User: The target is a dirigent protein from Asteroideae, a branch of the daisy family. What site does my helical minibinder face?

Target: MAQFIQKHKNTILSILIVSLILQVQCHQFSRKLSPKSHAFKKQKLTHLHFYFQDIAGGDHPTALRVAEAPTTNTSKTGFGATIIIDDPLTEGPNRTSKIIGRAQGMYASADLNVFGLMMAVNFVFLEGKYNGSTVSILGRNGITMPLREMPIVGGTGIFRFARGYVQANTASFNALGDASVEYNVYVLHY

Starting binder: SILVRMAKETIEMIKRLGRGEISKEEVEKALVDLFDTLKAADIPSMTAEQKSNLLAMVNLTLTKNQRGNVKQAQKFLEDFLKELQRLL

In silico complex, binder last:
């Protein structure tokens, strides 16, 4: 027994090493990747500028209330109102300006005392080199403030691994709740 | 103040709507006019945030009117009037 193990030690060890490697490959939910892969080499900071057209009124709204609480109707802030959006992103402040993308997602009235929204929105780009890429925001929008900031929590395509922030400034607003909101987007990506 | 008068007149119109005497479109026009007048007004006693809050209250009143919630529209515009008078 002892002489057999000593005589074949390198062969037995090699078989054990290969078997362990194969087991790891067959049963792994995950594997490590190098942070220095092509996707993480050099960061870029891209500035995007557009107008977010939230169309709540009229015959063809792009913002629809889909849920509320039993108390939403009596709440001074409309607390609990939940809206699904598919809003155009335009080059200029006018709603008829060239469409460069869409804002798709939701916002909800999420503050008991003031007009504050929770925003969960994907910016879906339809033009140029960003066509098919997205930037995702998740943040608080205090709509009574002149300038609002929300974080970028991710992205897809060119914006994979995106971080950064957006700044929202209302360009126009009417009594019906339609808004043209200027967005400056500062996206850190690779 | 013109804004106080407009608000009081619009509250009376909402009451008339509740009695079937006028249309919700007539109330909507009054609310839009109130909103636009407030938006354009220079009110030194009022911060930009306070003014934006009052504008949002008018918009919420308009939403109640559009949905046919006449009693809530009246309540909200009465609350608007109280806050407007407090800030003037």
């Amino acid at each position: 027994m002892a002489q057999f193990i000593q005589k074949h030690k390198n062969t037995i060890l090699s078989i054990l090493i290969v078997s362990l490697i194969l087991q790891v490959q067959c049963h792994q939910f995950s594997r490590k990747l190098s942070p220095k892969s092509h996707a993480f080499k050099k960061q870029k900071l891209t500035h995007l500028h557009f107008y977010f057209q939230d169309i709540a009124g009229g015959d063809h709204p792009t913002a629809l209330r889909v849920a509320e609480a039993p108390t939403t109707n009596t709440s001074k802030t409309g607390f609990g109102a939940t809206i699904i959006i598919d809003d155009p992103l335009t080059e200029g402040p006018n709603r008829t300006s060239k469409i460069i993308g869409r804002a798709q997602g939701m916002y909800a009235s999420a503050d008991l005392n003031v007009f504050g929204l929770m925003m969960a929105v994907n910016f879906v780009f339809l033009e140029g080199k960003y066509n098919g890429s997205t930037v995702s925001i998740l943040g608080r929008n205090g709509i009574t403030m002149p300038l609002r900031e929300m974080p970028i929590v991710g992205g897809t395509g060119i914006f994979r691994f995106a971080r950064g922030y957006v700044q929202a400034n209302t360009a126009s607003f009417n009594a019906l709740g339609d808004a043209s909101v200027e967005y400056n987007v500062y996206v850190l990506h690779y | 103040s013109i804004l106080v008068r407009m608000a009081k007149e619009t509250i009376e119109m909402i009451k008339r709507l509740g009695r079937g005497e006028i249309s919700k479109e007539e109330v909507e026009k009054a609310l839009v006019d109130l909103f636009d007048t407030l938006k354009a007004a220079d009110i030194p006693s009022m911060t930009a945030e306070q003014k934006s809050n009052l504008l949002a209250m008018v918009n919420l009143t308009l939403t109640k009117n559009q949905r046919g919630n006449v009693k809530q529209a009246q309540k909200f515009l009465e609350d608007f009037l109280k806050e407007l008078q407090r800030l003037l």

Model: It faces a surface made mostly of loops. On the target, Phe115, Ile143 to Met145 and Phe173 to Leu176 form a largely nonpolar area, while Arg65, Glu68 and Asn73 to Gly78 make a more polar one. All structures here are computed, and each effect comes from comparing predicted interfaces, not from measurement.

User: Each round is judged against the reference, the best design so far. Is Arg67Glu predicted to bind more tightly than the start?

Model: No, far less tightly. Binder Arg67, on helix 3, forms a salt bridge with target Glu68, despite lying near target Arg65. The variant cannot be placed reliably, but glutamate plausibly turns that bridge into a repulsion.

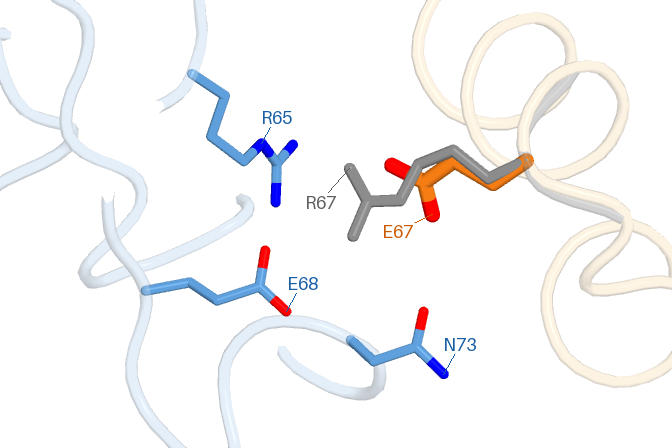
Arg67Glu laid onto the earlier pose near target Arg65, Glu68 and Asn73, with the old side chain gray, the new orange and target residues blue. Dashes in these pictures mark polar contacts in a single prediction; the discussion ignores those that don't recur across predictions.

User: Does predicted binding get worse or better with Glu49Leu?

Model: Much worse, most likely. Binder Glu49, early in helix 3, rests against target Thr144 and Met145, and with leucine no dependable arrangement emerges. The position may prefer a polar side chain, though the contacts do not show why.

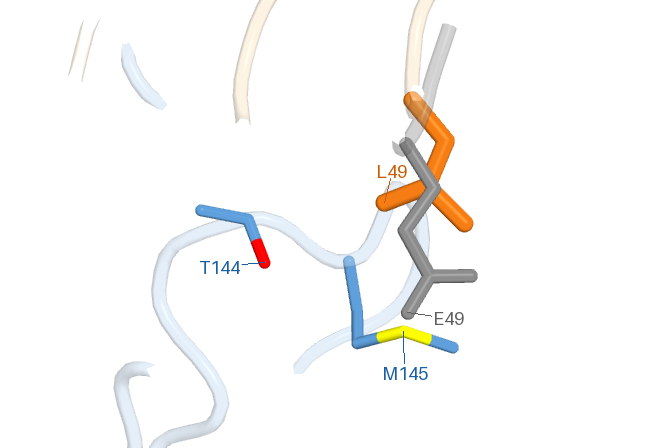
Glu49Leu beside target Thr144 and Met145.

User: Would swapping the reference for Leu60Tyr/Arg67Gln improve the design?

Model: No, it is a large predicted setback. Binder Leu60, on helix 3, lies against target Thr77 and Phe115, where tyrosine may be too bulky, and glutamine cannot keep the salt bridge to target Glu68. The variant's placement is uncertain, and neither mutation can be blamed alone.

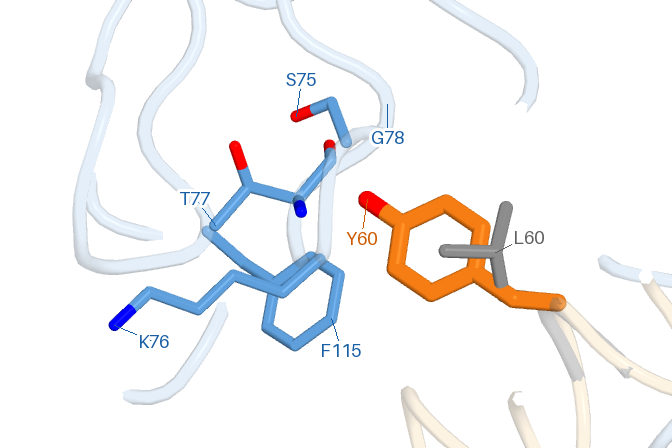
Leu60Tyr laid onto the earlier pose near target Lys76, Thr77, Gly78 and Phe115.

User: Does Ser52Gln/Ala56Tyr strengthen or weaken the complex?

Model: It greatly strengthens the modelled complex and becomes the reference. On helix 3, binder Gln52 touches target Thr144, as serine does. Binder Ala56 reaches only target Phe115, whereas Tyr56 also meets Ile143, Thr144 and Phe173, and binder Asn59 gains contact with that same Phe173. The ring probably fills nonpolar space that alanine leaves empty, although this round does not separate the two mutations.

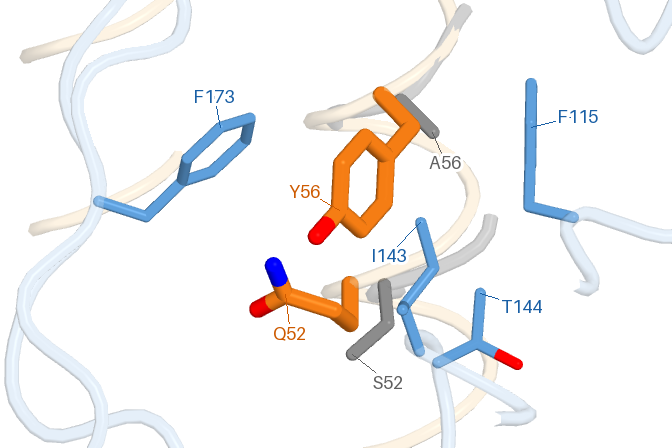
Ser52Gln/Ala56Tyr with target Phe115, Ile143, Thr144 and Phe173.

User: Is Leu62Val beneficial, detrimental or neutral?

Model: Beneficial, by prediction, so it joins the reference. Binder Leu62, on helix 3, presses against target Ala175 and Leu176, which valine only grazes. Elsewhere, binder Gln72 gains contact with target Thr74. Perhaps the shorter side chain lets the binder settle more comfortably.

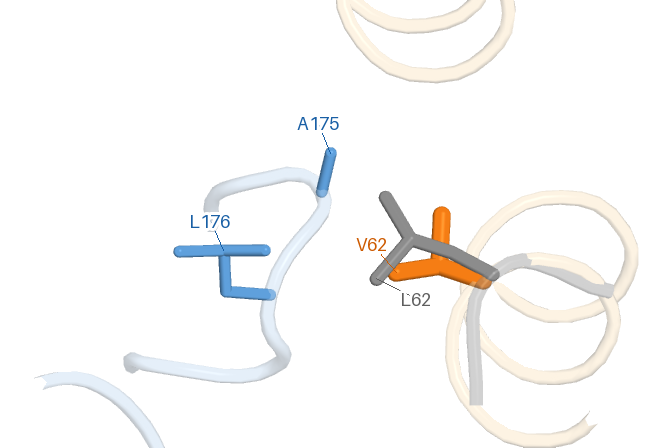
Leu62Val beside target Ala175 and Leu176.

User: Does Lys64Gly bind more tightly than the reference?

Model: No, it is expected to bind about as tightly, so the reference stays. Binder Lys64, on helix 3, hydrogen-bonds to the side chain and backbone of target Asn73, while glycine makes no lasting contact. Binder Asn69 also loses its bond to that asparagine. Binder Leu60 trades target Thr77 and Phe115 for Lys76, and binder Phe76 meets target Ser75, which may compensate.

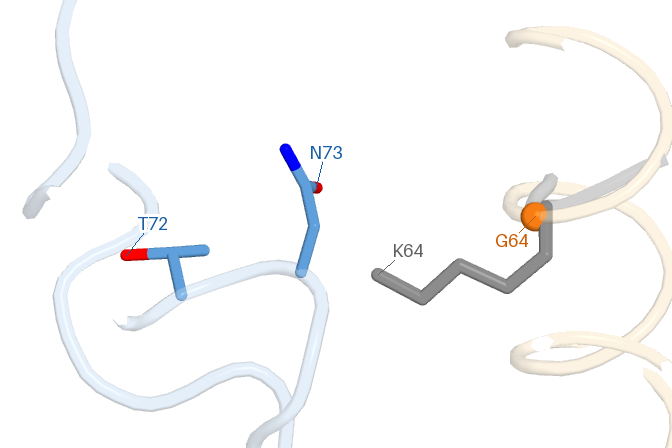
Lys64Gly near target Thr72 and Asn73.

User: Is binding worse or better with Ala48Val/Lys64Arg?

Model: Most likely neither, by prediction, and the pair is not kept. Binder position 48 only skims the target near Pro146 with either residue. Binder Arg64 bonds to the backbone of target Asn73 and Ser75, giving up the Asn73 side chain, and binder Gln72 loses target Thr74. This looks like an even exchange.

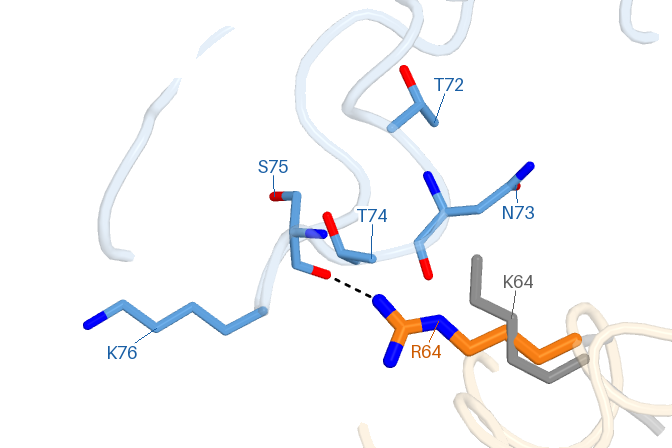
Lys64Arg with target Asn73, Thr74 and Ser75.

User: Would Leu55Ile improve on the reference?

Model: No, it is a computed setback. Binder Leu55 scarcely reaches target Phe173, while isoleucine sits against it, so the contacts do not explain the loss. Branching close to the backbone may suit helix 3 less well.

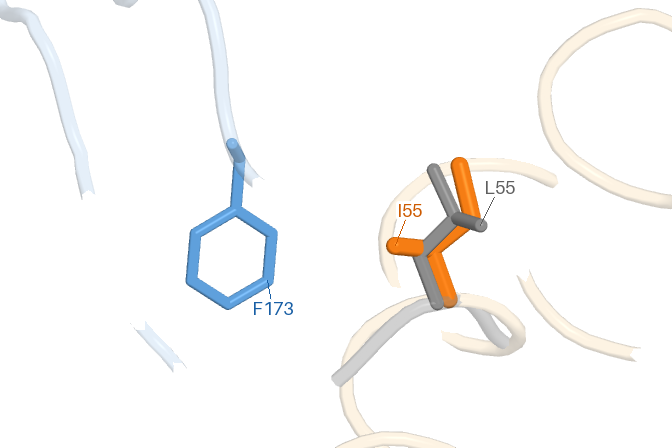
Leu55Ile beside target Phe173.

User: Does Val32Lys make the complex stronger or weaker?

Model: Neither, as modelled, so valine stays. Binder Val32, on helix 2, touches target Ala175; lysine keeps that contact and adds target Leu176. Its hydrocarbon stem can presumably stand in for valine.

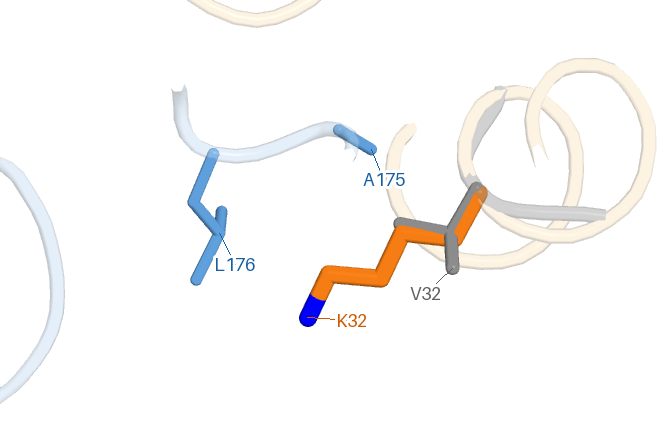
Val32Lys with target Ala175 and Leu176.

User: Choose a label for Leu55Pro: beneficial, detrimental or neutral.

Model: Detrimental, in the predictions. Proline grazes target Phe173 as leucine does, but other contacts disappear: binder Lys39 loses its hydrogen bond to the backbone of target Phe173, binder Glu49 loses target Met145, and binder Met57 loses target Phe115. Proline lacks the backbone hydrogen a helix relies on and probably distorts helix 3.

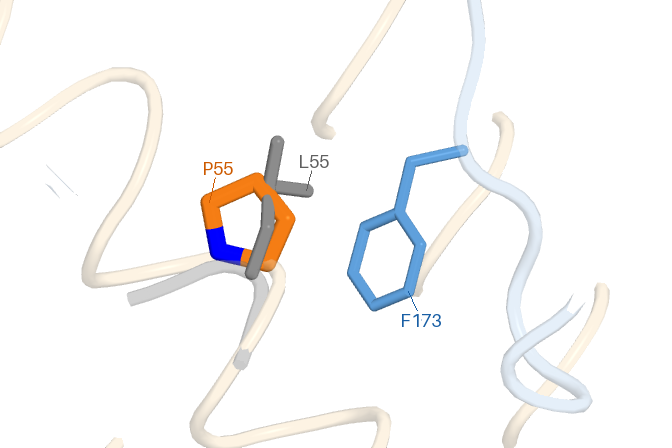
Leu55Pro beside target Phe173.

User: Does Glu49Ser/Gln66Asn hold the target more tightly than the reference does?

Model: No, predicted binding is about the same, and neither is kept. Binder Ser49 replaces glutamate's contacts with target Thr144 and Met145 with a hydrogen bond to the Thr144 backbone. Binder position 66 hardly reaches target Leu176 either way. Given leucine's result, position 49 seems to need polarity more than charge.

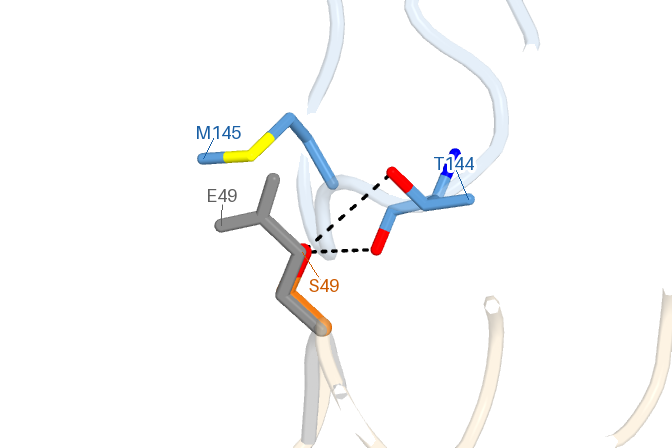
Glu49Ser with target Thr144 and Met145.

User: Does Gln52Leu/Asn53Val make binding worse or better?

Model: Neither is expected, so the reference stands. Binder Leu52 keeps target Thr144 and adds Phe173, while binder position 53 shifts from target Phe115 to Thr144. Extra nonpolar surface here apparently brings little, unless the two effects cancel.

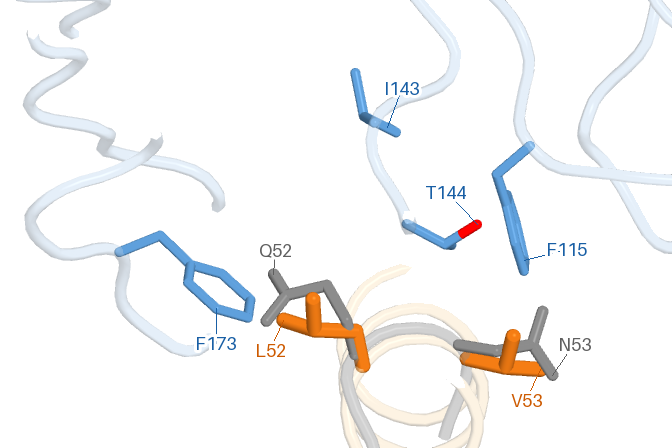
Gln52Leu/Asn53Val with target Phe115, Ile143, Thr144 and Phe173.

User: Would switching to Phe35Tyr be an improvement?

Model: No, the predicted setback is large. Binder Phe35, on helix 2, lies against target Phe173, Asn174 and Ala175. Tyrosine keeps these contacts and adds a hydrogen bond to the Phe173 backbone, so contacts alone give no explanation. Burying the hydroxyl may cost more than its bond returns.

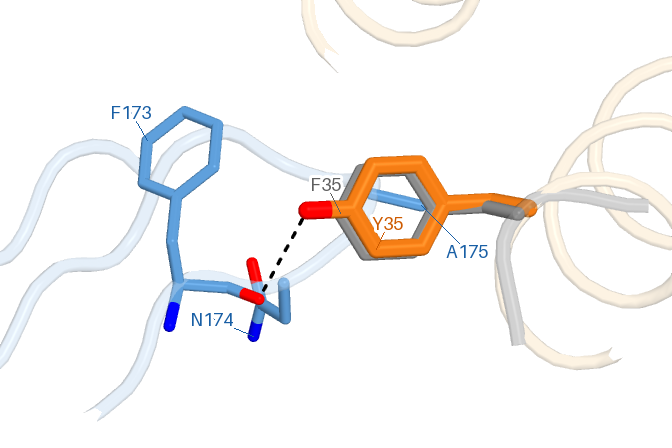
Phe35Tyr with target Phe173, Asn174 and Ala175.

User: Does Lys64Arg alone strengthen or weaken the complex?

Model: It is computed to do neither, and lysine stays. Arginine again bonds to the backbone of target Asn73 and Ser75, and binder Asn69 now rests against target Asn73. With glycine also tolerated, position 64 appears undemanding.

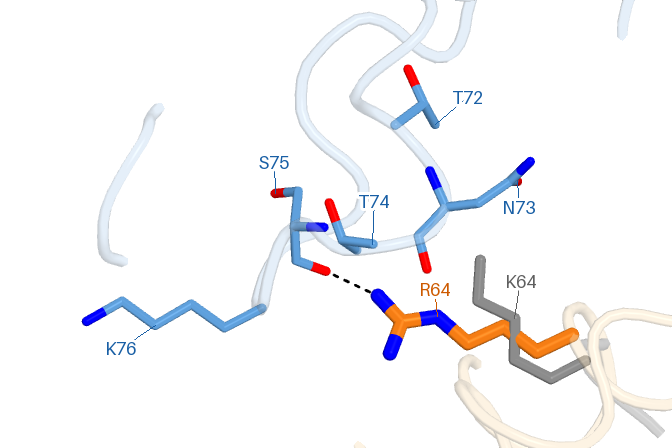
Lys64Arg near target Asn73, Thr74 and Ser75.

User: Would you call Phe76Gln beneficial, detrimental or neutral?

Model: Beneficial, as predicted, and it enters the reference. Binder Phe76, on helix 4, leans on target Thr74 and Lys76, whereas glutamine hydrogen-bonds to that lysine's backbone. An amide probably suits this polar stretch better than a ring does.

Other contacts shift too. Binder Leu60 gains target Gly78, binder Arg67 settles against target Arg65, binder Lys64 leaves the side chain of target Asn73 for the Ser75 backbone, and binder Tyr56 loses target Thr144.

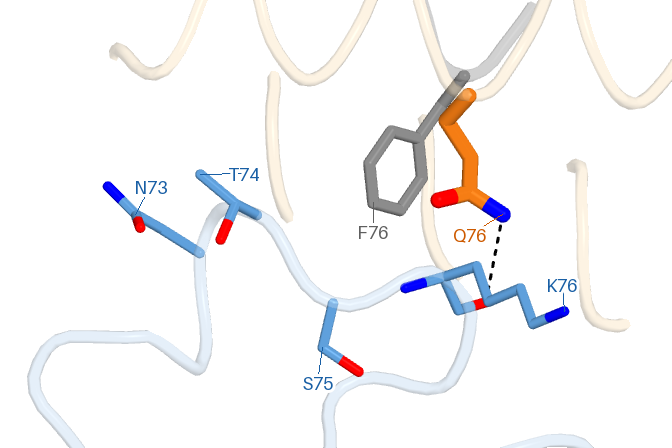
Phe76Gln with target Asn73, Thr74, Ser75 and Lys76.

User: Does Tyr56Arg bind more tightly than the reference?

Model: No, about as tightly in the predictions, so tyrosine remains. Both side chains cover target Phe115, Ile143 and Phe173. Reach across this patch seems to matter more than an aromatic ring.

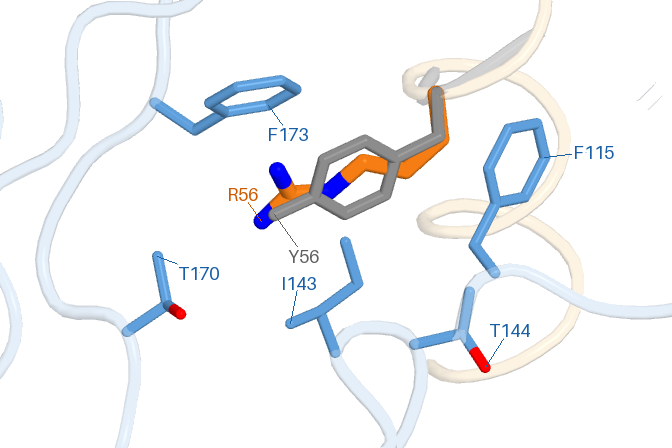
Tyr56Arg with target Phe115, Ile143 and Phe173.

User: Does binding get worse or better with Phe35Ile/Gln72Asn?

Model: Worse, the predictions suggest. Binder Ile35 keeps target Ala175 but loses Phe173 and Asn174, and binder Asn59 loses its bond to the Ala175 backbone. On helix 4, binder Asn72 still touches target Asn73 and Thr74, and both it and binder Asn69 gain bonds to the Asn73 backbone. Losing the ring is a plausible cause, but neither mutation is tested alone.

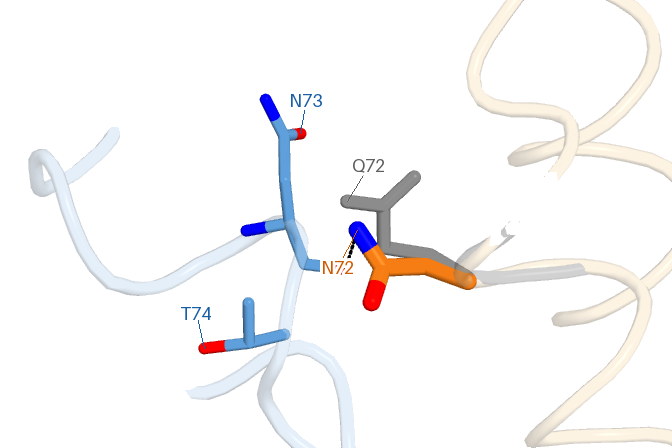
Gln72Asn beside target Asn73 and Thr74.

User: Would replacing the reference with Asn69Tyr improve the design?

Model: No, it is a predicted sideways move and is not kept. Binder Asn69, in a loop, only brushes target Asn73, while tyrosine rests against it and forms a hydrogen bond. That bond may simply replace one with water.

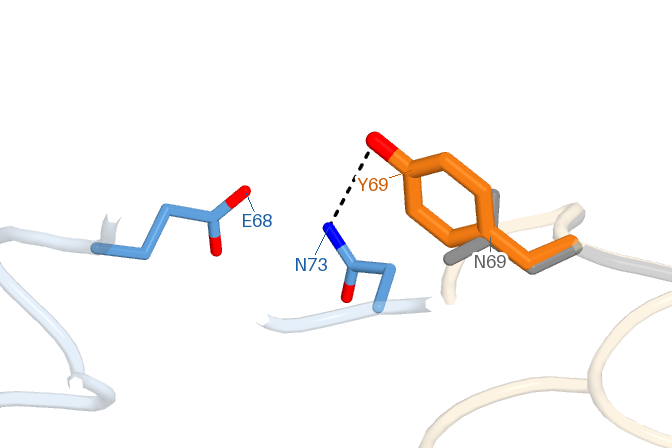
Asn69Tyr near target Glu68 and Asn73.

User: Which design ranks highest, and what does this target want from a binder?

Model: The best carries Ser52Gln/Ala56Tyr/Leu62Val/Phe76Gln. It is predicted to bind far better than the start, with a confidently modelled interface.

Final binder: SILVRMAKETIEMIKRLGRGEISKEEVEKALVDLFDTLKAADIPSMTAEQKQNLLYMVNLTVTKNQRGNVKQAQKQLEDFLKELQRLL

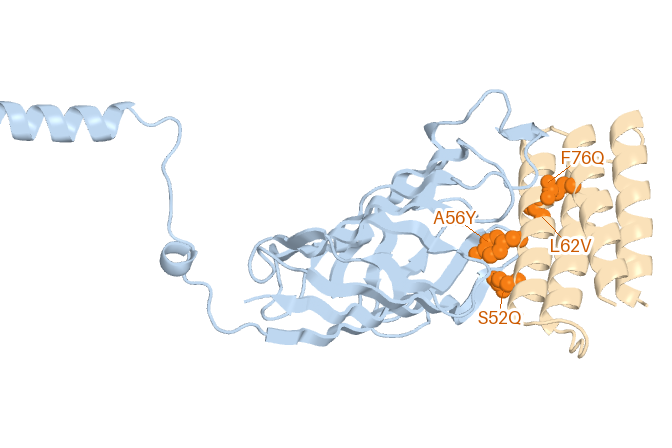
The whole final complex, with the target pale blue, the binder pale orange and side chains that differ from the start as orange spheres.

Against the nonpolar area, the predictions favor phenylalanine at binder position 35 over target Phe173 to Ala175, and a long side chain, tyrosine or arginine, at 56 over target Phe115, Ile143 and Phe173. Binder Met57 and Leu60 also cover target Phe115, while binder Lys39 and Asn59 bond to the target's backbone. Valine is preferred to leucine at binder position 62.

Among the binder's polar positions, they favor arginine at 67 facing target Glu68, glutamine at 76 for the backbone of target Lys76, and glutamate or serine at 49. Binder positions 32, 64 and 69 tolerate the changes tried, and extra contacts there bring no predicted gain.

They argue against giving the binder a negative charge at 67, leucine at 49, tyrosine at 35, or isoleucine or proline at 55. Tyrosine at 60 and isoleucine at 35 are also suspect, though each appears only alongside another mutation.